An arginine on a loop of the target, flanked by short strands, is the landmark of this site. The target is a MarR family winged helix-turn-helix transcriptional regulator from Paenarthrobacter, possibly just one domain of it, and the binder is a 93-residue minibinder. All structures and outcomes here are computed predictions, with nothing measured.

Target sequence: MPDAIKSNLQAEINGRLTTLVNRANSLIIESVNEALQDFELTPTQYASLAMLGCNQGISSAKLARLVNVTPQSMGTIVSKFEERALVTRQPAEIHSRVMTLTLTKQGFKLMQAADDAVRIIERRITGSFSQAEIELFKALLRRIGDTETV

Starting binder: MDLEELLRKARRRLRDFFGDAVDDEYIEDHVWNQERYYREYVANGGDDDPEDAADAEARALRDMIPGDDDDEELNRFIRRIRDDFAEALRDLQ

The predicted pose of the binder on its target:
């Protein structure tokens, strides 16, 4: 391709929304992974603890749905949480074959500390934005997520 | 067996196994998880062996339900879910 055409095409590709979102996501995931390393949590494990903290006493099936991971992945995550004494499993009162999950005191403390670290990343990402820009950006991202309904 | 029939059968088998004590949302959480896995299998072009994929689904479901390896009621339930899922995936081939 002629050099001028190559330069214009690269600039156009680099300015596309799909390119920009992908690069932003990669930076965010890397930053969150680094923030979570001291807690020995992956981003998905952190999300699982946080979601369980908001939804005590739910099943593994529900948690998997809320975090959007496969049941097999959730089973592995819950087992690791149990080994670390972060979560307990108990039969539901309504049915002995339904197991519910609860954060332990240690699990709740770890979740809070990890969340504090992730909030620092959130502030860095949005530090140059006004509050109005933050709210607009969140709204636009939510609209993109709703497009999957087609 | 298409996806709608698969999920209808899964819903029935889950309700039969757990009984009336569990609410509809509990059943639907499992159905939603199975639908998601089916759709991922389709999105990946059906590259995995249907039998291996069905075994993975069965293993994941088994891990969520208390019971020993010699629990005949649980084993029968899991096998039926597994076999329905395998049939649906084989029909995609």
């Amino acid at each position: 391709m002629p050099d001028a055409i190559k330069s214009n095409l690269q600039a156009e590709i680099n300015g596309r929304l799909t390119t920009l979102v992908n690069r932003a996501n990669s930076l965010i995931i890397e930053s969150v992974n680094e923030a979570l390393q001291d807690f020995e949590l992956t981003p998905t494990q952190y999300a699982s603890l946080a979601m369980l903290g908001c939804n005590q006493g739910i099943s593994s099936a529900k948690l998997a749905r809320l975090v959007n991971v496969t049941p097999q992945s959730m089973g592995t995550i819950v087992s690791k949480f149990e080994e670390r004494a972060l979560v307990t499993r108990q039969p539901a009162e309504i049915h002995s074959r339904v197991m519910t999950l609860t954060l332990t005191k240690q699990g709740f403390k770890l979740m809070q500390a990890a969340d504090d670290a992730v909030r620092i990343i959130e502030r860095r990402i949005t530090g140059s934005f006004s509050q109005a820009e933050i709210e607009l950006f969140k709204a636009l991202l939510r609209r993109i997520g709703d497009t999957e309904t087609v | 067996m298409d996806l709608e029939e698969l999920l209808r059968k899964a819903r029935r088998r889950l309700r039969d196994f757990f009984g009336d004590a569990v609410d509809d949302e509990y059943i639907e959480d499992h159905v939603w998880n199975q639908e998601r896995y089916y759709r991922e299998y389709v999105a990946n072009g059906g590259d995995d062996d249907p039998e291996d994929a069905a075994d993975a689904e069965a293993r994941a479901l088994r891990d969520m339900i208390p019971g020993d390896d010699d629990d005949e009621e649980l084993n029968r339930f899991i096998r039926r879910i597994r076999d329905d899922f395998a049939e649906a995936l084989r029909d995609l081939q």

That arginine is Arg97. The binder surrounds it with Phe17, Phe18, Ile65 and Pro66, and offers it salt bridges from Asp71 and Glu73. The binder's second helix meets the target from Ser59 to Pro71, and its third helix reaches the target's Pro71 and Gln72. Each mutation is made in the binder, on the running best.

Taken alone, glutamate in place of Ala56 is predicted to bind about as tightly as the starting design. Alanine, on the third helix, only grazes the target's Gln72, whereas glutamate rests against it. Elsewhere, binder Ala21 gains contact with the target's His95, and binder Arg36 loses a hydrogen bond to the target's Val69 backbone. The changes may simply cancel, and alanine stays.

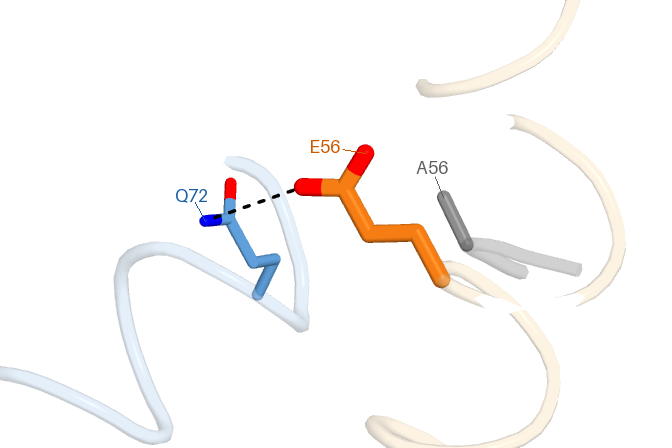
Glutamate in place of Ala56 beside the target's Gln72, with the old side chain gray, the new one orange and target residues blue. The close-ups each come from a single predicted structure, whose polar contacts are dashed; the text goes by what most predictions agree on, which may be fewer bonds.

For tryptophan in place of Asp29, the predicted result is a large loss of binding. This second-helix aspartate sits against the target's Ala61 and Lys62 and forms salt bridges with Lys62 and Arg65. The mutant cannot be placed reliably on the target, so its contacts are unknown. A bulky, neutral ring presumably suits this basic patch poorly.

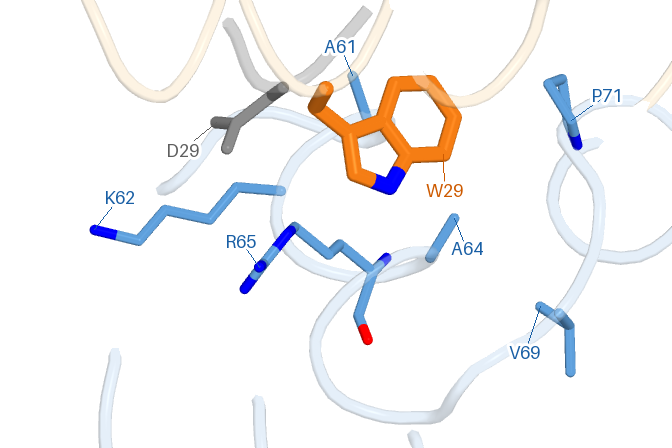
Tryptophan in place of Asp29, with the target's Ala61, Lys62, Ala64, Arg65, Val69 and Pro71.

Introduced into the first helix, tryptophan in place of Phe17 is a severe setback for predicted binding. Phenylalanine lies against the target's Arg97, a familiar pairing of aromatic ring and arginine. Again no trustworthy arrangement of the complex emerges. Since tryptophan is also aromatic, its size or shape is the likelier problem.

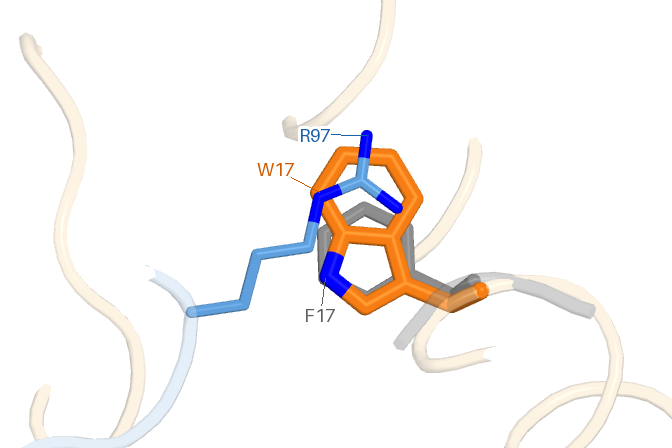
Tryptophan in place of Phe17, near the target's Arg97.

With alanine in place of Pro66, the computed verdict is beneficial. This loop residue keeps its packing on the target's Arg97 and Met99 and its hydrogen bond to Arg97, and adds a backbone-to-backbone bond with that arginine. Proline has no amide hydrogen to donate, so supplying one plausibly explains the gain. Binder Tyr37 and Glu57 also engage the target's Gln72, while Arg36 loses its bond to the target's Val69 backbone. This mutant becomes the running best.

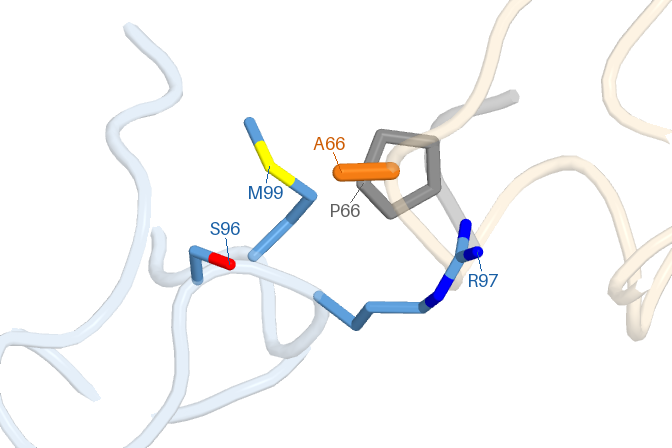
Alanine in place of Pro66, with the target's Ser96, Arg97 and Met99.

Glycine in place of Asp68 may well leave binding where the running best has it, according to the prediction. Neither residue makes lasting contact with the target from this loop position. The hydrogen bond from binder Glu57 to the target's Gln72 disappears without evident cost. Aspartate is retained.

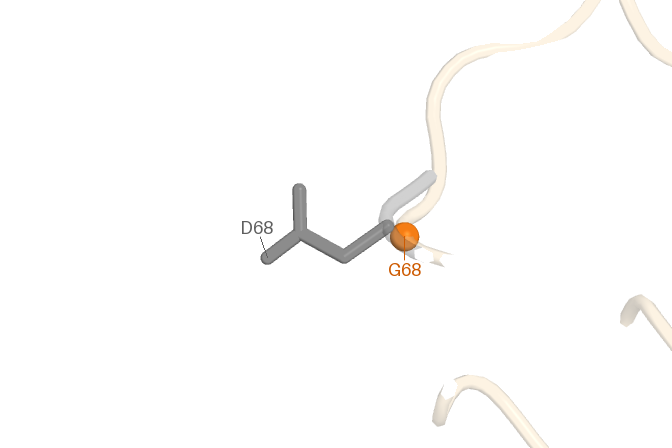
Glycine in place of Asp68, with no target residue near enough to draw.

The modelled binding for glutamate in place of Ala21 is on a par with the running best. Both side chains, in the loop after the first helix, merely brush the target's Ile94 and His95. The added charge finds no partner, and the mutation is not kept.

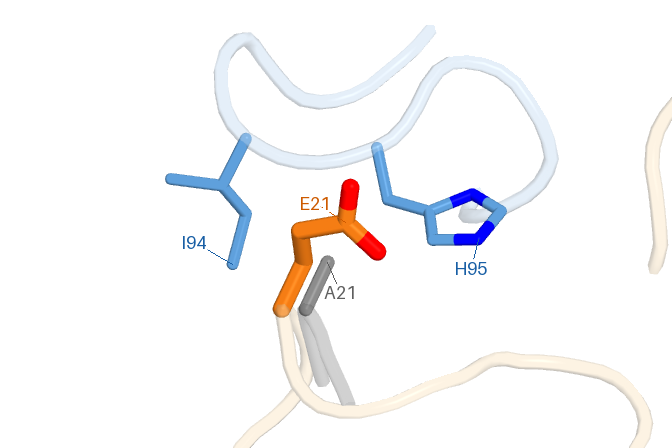
Glutamate in place of Ala21, near the target's Ile94 and His95.

In the fourth helix, glutamine in place of Glu73 is a neutral change for predicted binding. The salt bridge to the target's Arg97 gives way to a glancing contact. That bridge seems dispensable, perhaps because binder Asp71 still offers the arginine a negative charge. Glutamate stays.

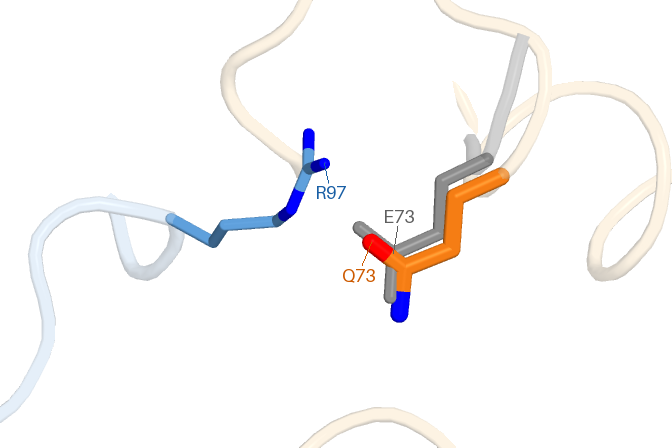
Glutamine in place of Glu73, near the target's Arg97.

Leucine in place of Tyr37 is computed to be inconsequential. From the second helix, tyrosine packs against the target's Thr70 and Gln72; leucine covers both and adds Pro71, while binder Glu57 loses its bond to Gln72. The aromatic ring and hydroxyl apparently offer no net advantage over leucine, and the running best is unchanged.

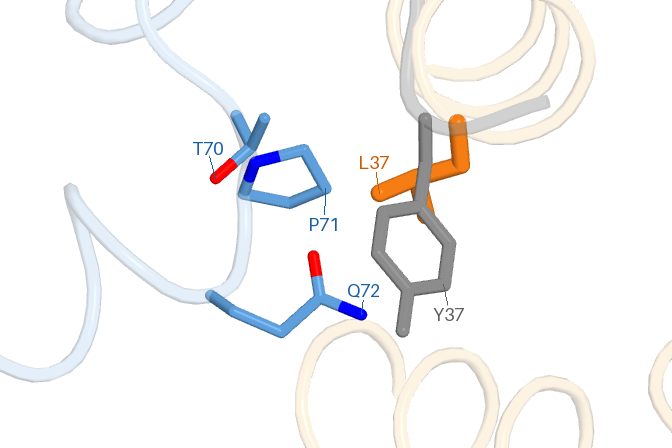
Leucine in place of Tyr37, with the target's Thr70, Pro71 and Gln72.

On its own, asparagine in place of Asp71 is expected to bind less tightly than the running best. The loop aspartate forms a salt bridge with the target's Arg97, which asparagine hardly reaches, and the bond from binder Glu57 to the target's Gln72 also goes. The two side chains are nearly the same size, so the missing charge is the probable cause. The two acids around Arg97 thus appear unequal, with Asp71 mattering more than Glu73.

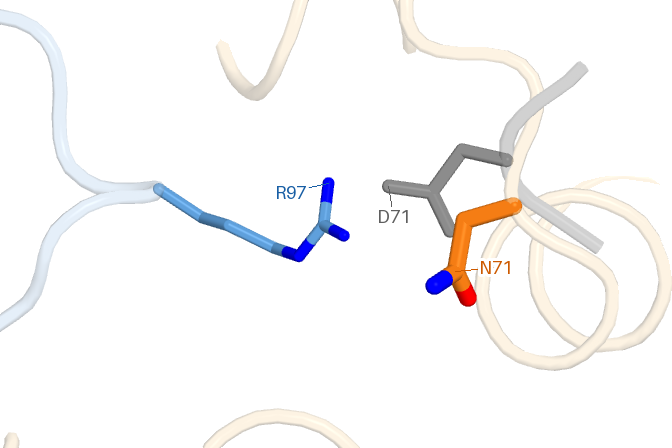
Asparagine in place of Asp71, near the target's Arg97.

For glutamate in place of Asp29, predicted binding falls far below the running best. Glutamate still lies against the target's Ala61 and Lys62, but trades the salt bridges with Lys62 and Arg65 for a hydrogen bond to Ser59. Binder Trp32 loses touch with the target's Asn68, and Glu57 its bond to the target's Gln72. Together with the tryptophan mutant, this suggests that the position needs a short side chain, and that negative charge alone is insufficient.

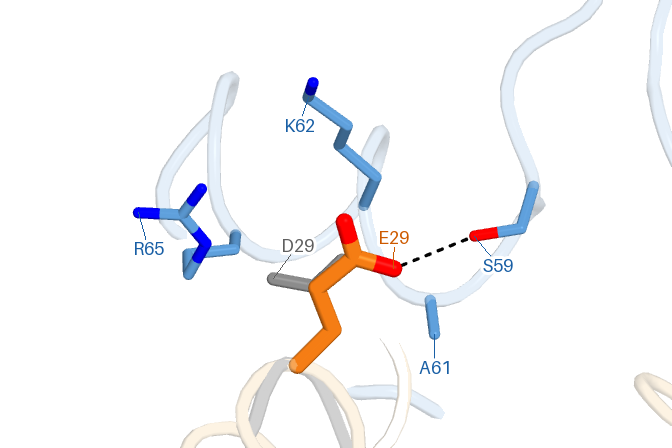
Glutamate in place of Asp29, with the target's Ser59, Ala61, Lys62 and Arg65.

Introduced into the loop after the third helix, histidine in place of Ile65 is a setback for modelled binding. Both residues pack on the target's Arg97, so the differences lie elsewhere. Binder Phe18 loses its backbone hydrogen bond to the target's His95 and Arg36 leaves the target's Thr70, although Ala21 gains contact with His95. A polar ring may fit less well here than a branched hydrocarbon, unsettling its neighbours.

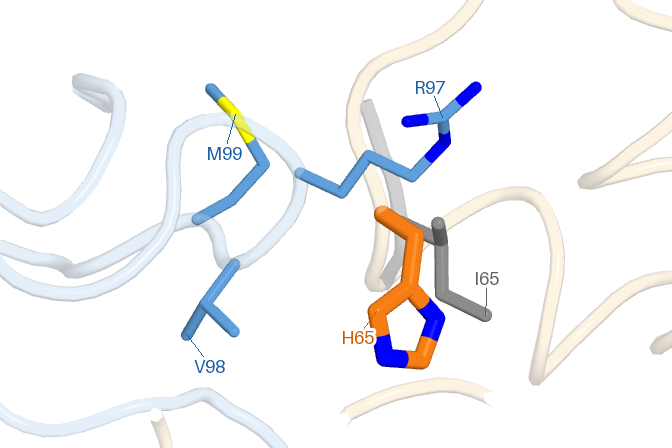
Histidine in place of Ile65, with the target's Arg97, Val98 and Met99.

The computed verdict on tryptophan in place of Phe18 is strongly detrimental. The new ring on the first helix still contacts the target's His95, Arg97 and Val98, but the backbone hydrogen bond to His95 is gone. Binder Val22 and Tyr26 come away from the target's His95 and Ser59, respectively. Binder Ala21 gains contact with His95, and Tyr37 swaps packing on the target's Gln72 for a hydrogen bond. The larger ring probably wedges a close-fitting region apart.

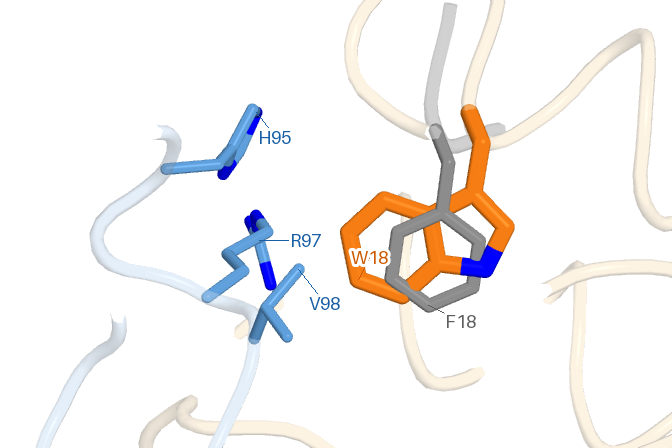
Tryptophan in place of Phe18, with the target's His95, Arg97 and Val98.

Taken alone, alanine in place of Tyr37 is predicted to bind more tightly than the running best. Tyrosine's packing on the target's Thr70 and Gln72 shrinks to a light touch on Thr70 and Pro71. Binder Ala21 meets the target's His95, and Glu57 loses its bond to Gln72. These contacts do not explain the gain. Since leucine changed little, it may take a very small residue to let the helix settle. Ala37 joins Ala66 in the running best.

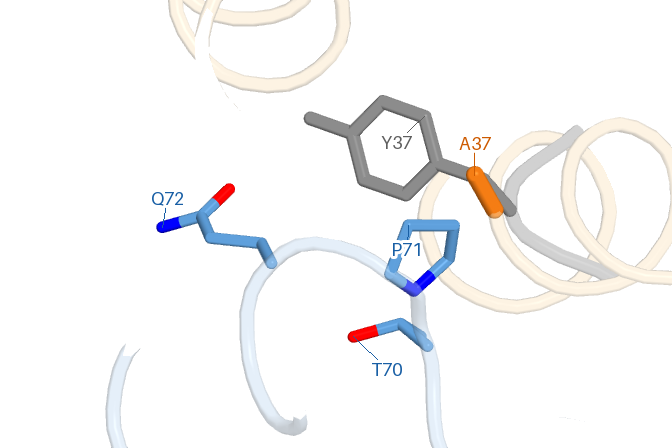
Alanine in place of Tyr37, with the target's Thr70, Pro71 and Gln72.

For tyrosine in place of Glu57, the predicted result is a gain over the running best. The third-helix glutamate by now only skims the target's Pro71 and Gln72, whereas tyrosine packs against Pro71. Binder Asn33, Arg36 and Ala37 also close in on the target's Ala61, Val69 and Pro71, respectively. Aromatic rings pair well with proline, which likely accounts for the benefit. Tyr57 is carried forward, though it has been tested only alongside Ala37.

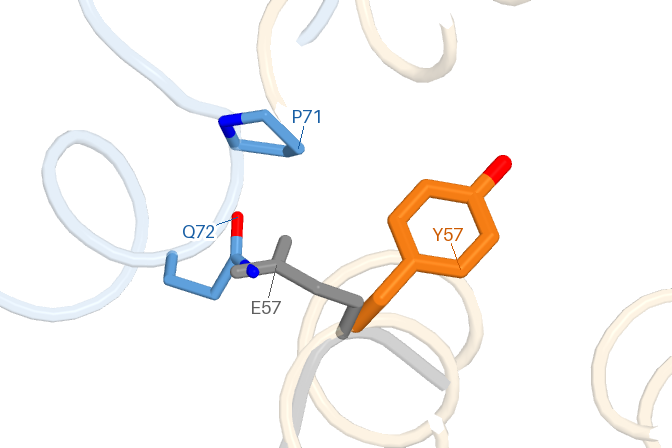
Tyrosine in place of Glu57, with the target's Pro71 and Gln72.

Serine in place of His30, on the second helix, is a neutral change for predicted binding. Histidine's packing on the target's Ala61 becomes marginal, and binder Asp29 loses its salt bridge to the target's Lys62. Possibly in compensation, binder Trp32 reaches the target's Ala64, and binder Met64 forms a backbone-to-backbone bond with the target's Met99. Histidine stays.

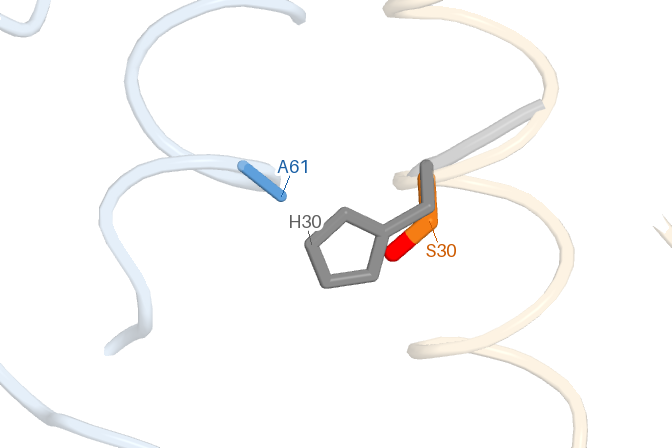
Serine in place of His30, near the target's Ala61.

Proline in place of Arg36 is computed to be highly detrimental. Arginine hydrogen-bonds to the target's Asn68 and lies along Val69 and Thr70, while proline keeps only Thr70. Farther off, binder Phe18 and Tyr26 lose the target's Val98 and Ser59, and Asp29 its salt bridge to the target's Lys62. Such widespread losses suggest that proline distorts the second helix, besides removing a useful side chain.

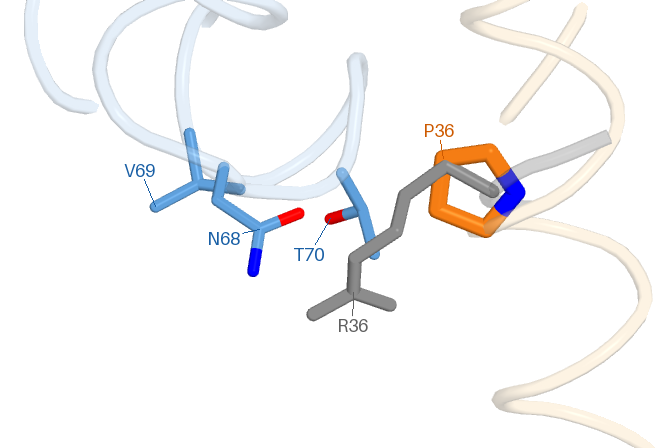
Proline in place of Arg36, with the target's Asn68, Val69 and Thr70.

The best design overall carries Ala37, Tyr57 and Ala66. It is predicted to bind far better than the starting design, and its interface is modelled with confidence.

Final binder: MDLEELLRKARRRLRDFFGDAVDDEYIEDHVWNQERAYREYVANGGDDDPEDAADAYARALRDMIAGDDDDEELNRFIRRIRDDFAEALRDLQ

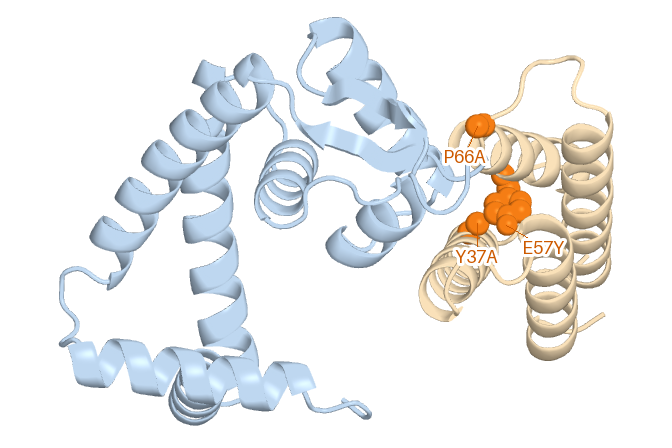
The final complex, with the target pale blue, the binder pale orange and the side chains that differ from the start as orange spheres.

Around the target's Arg97, the predictions favor phenylalanines at binder positions 17 and 18, a hydrophobic isoleucine at 65, a backbone free to donate a hydrogen bond at 66, and a negative charge at 71. For the target's Lys62 and Arg65, they favor the short aspartate at 29. Along the target's Asn68 to Pro71, they favor arginine at 36, a small residue at 37 and an aromatic ring at 57. Binder positions 21, 30, 56, 68 and 73 tolerate the substitutions tried. The predictions argue against enlarging the side chains at 17, 18 or 29, neutralizing 71, placing histidine at 65, or using proline at 36 or 66.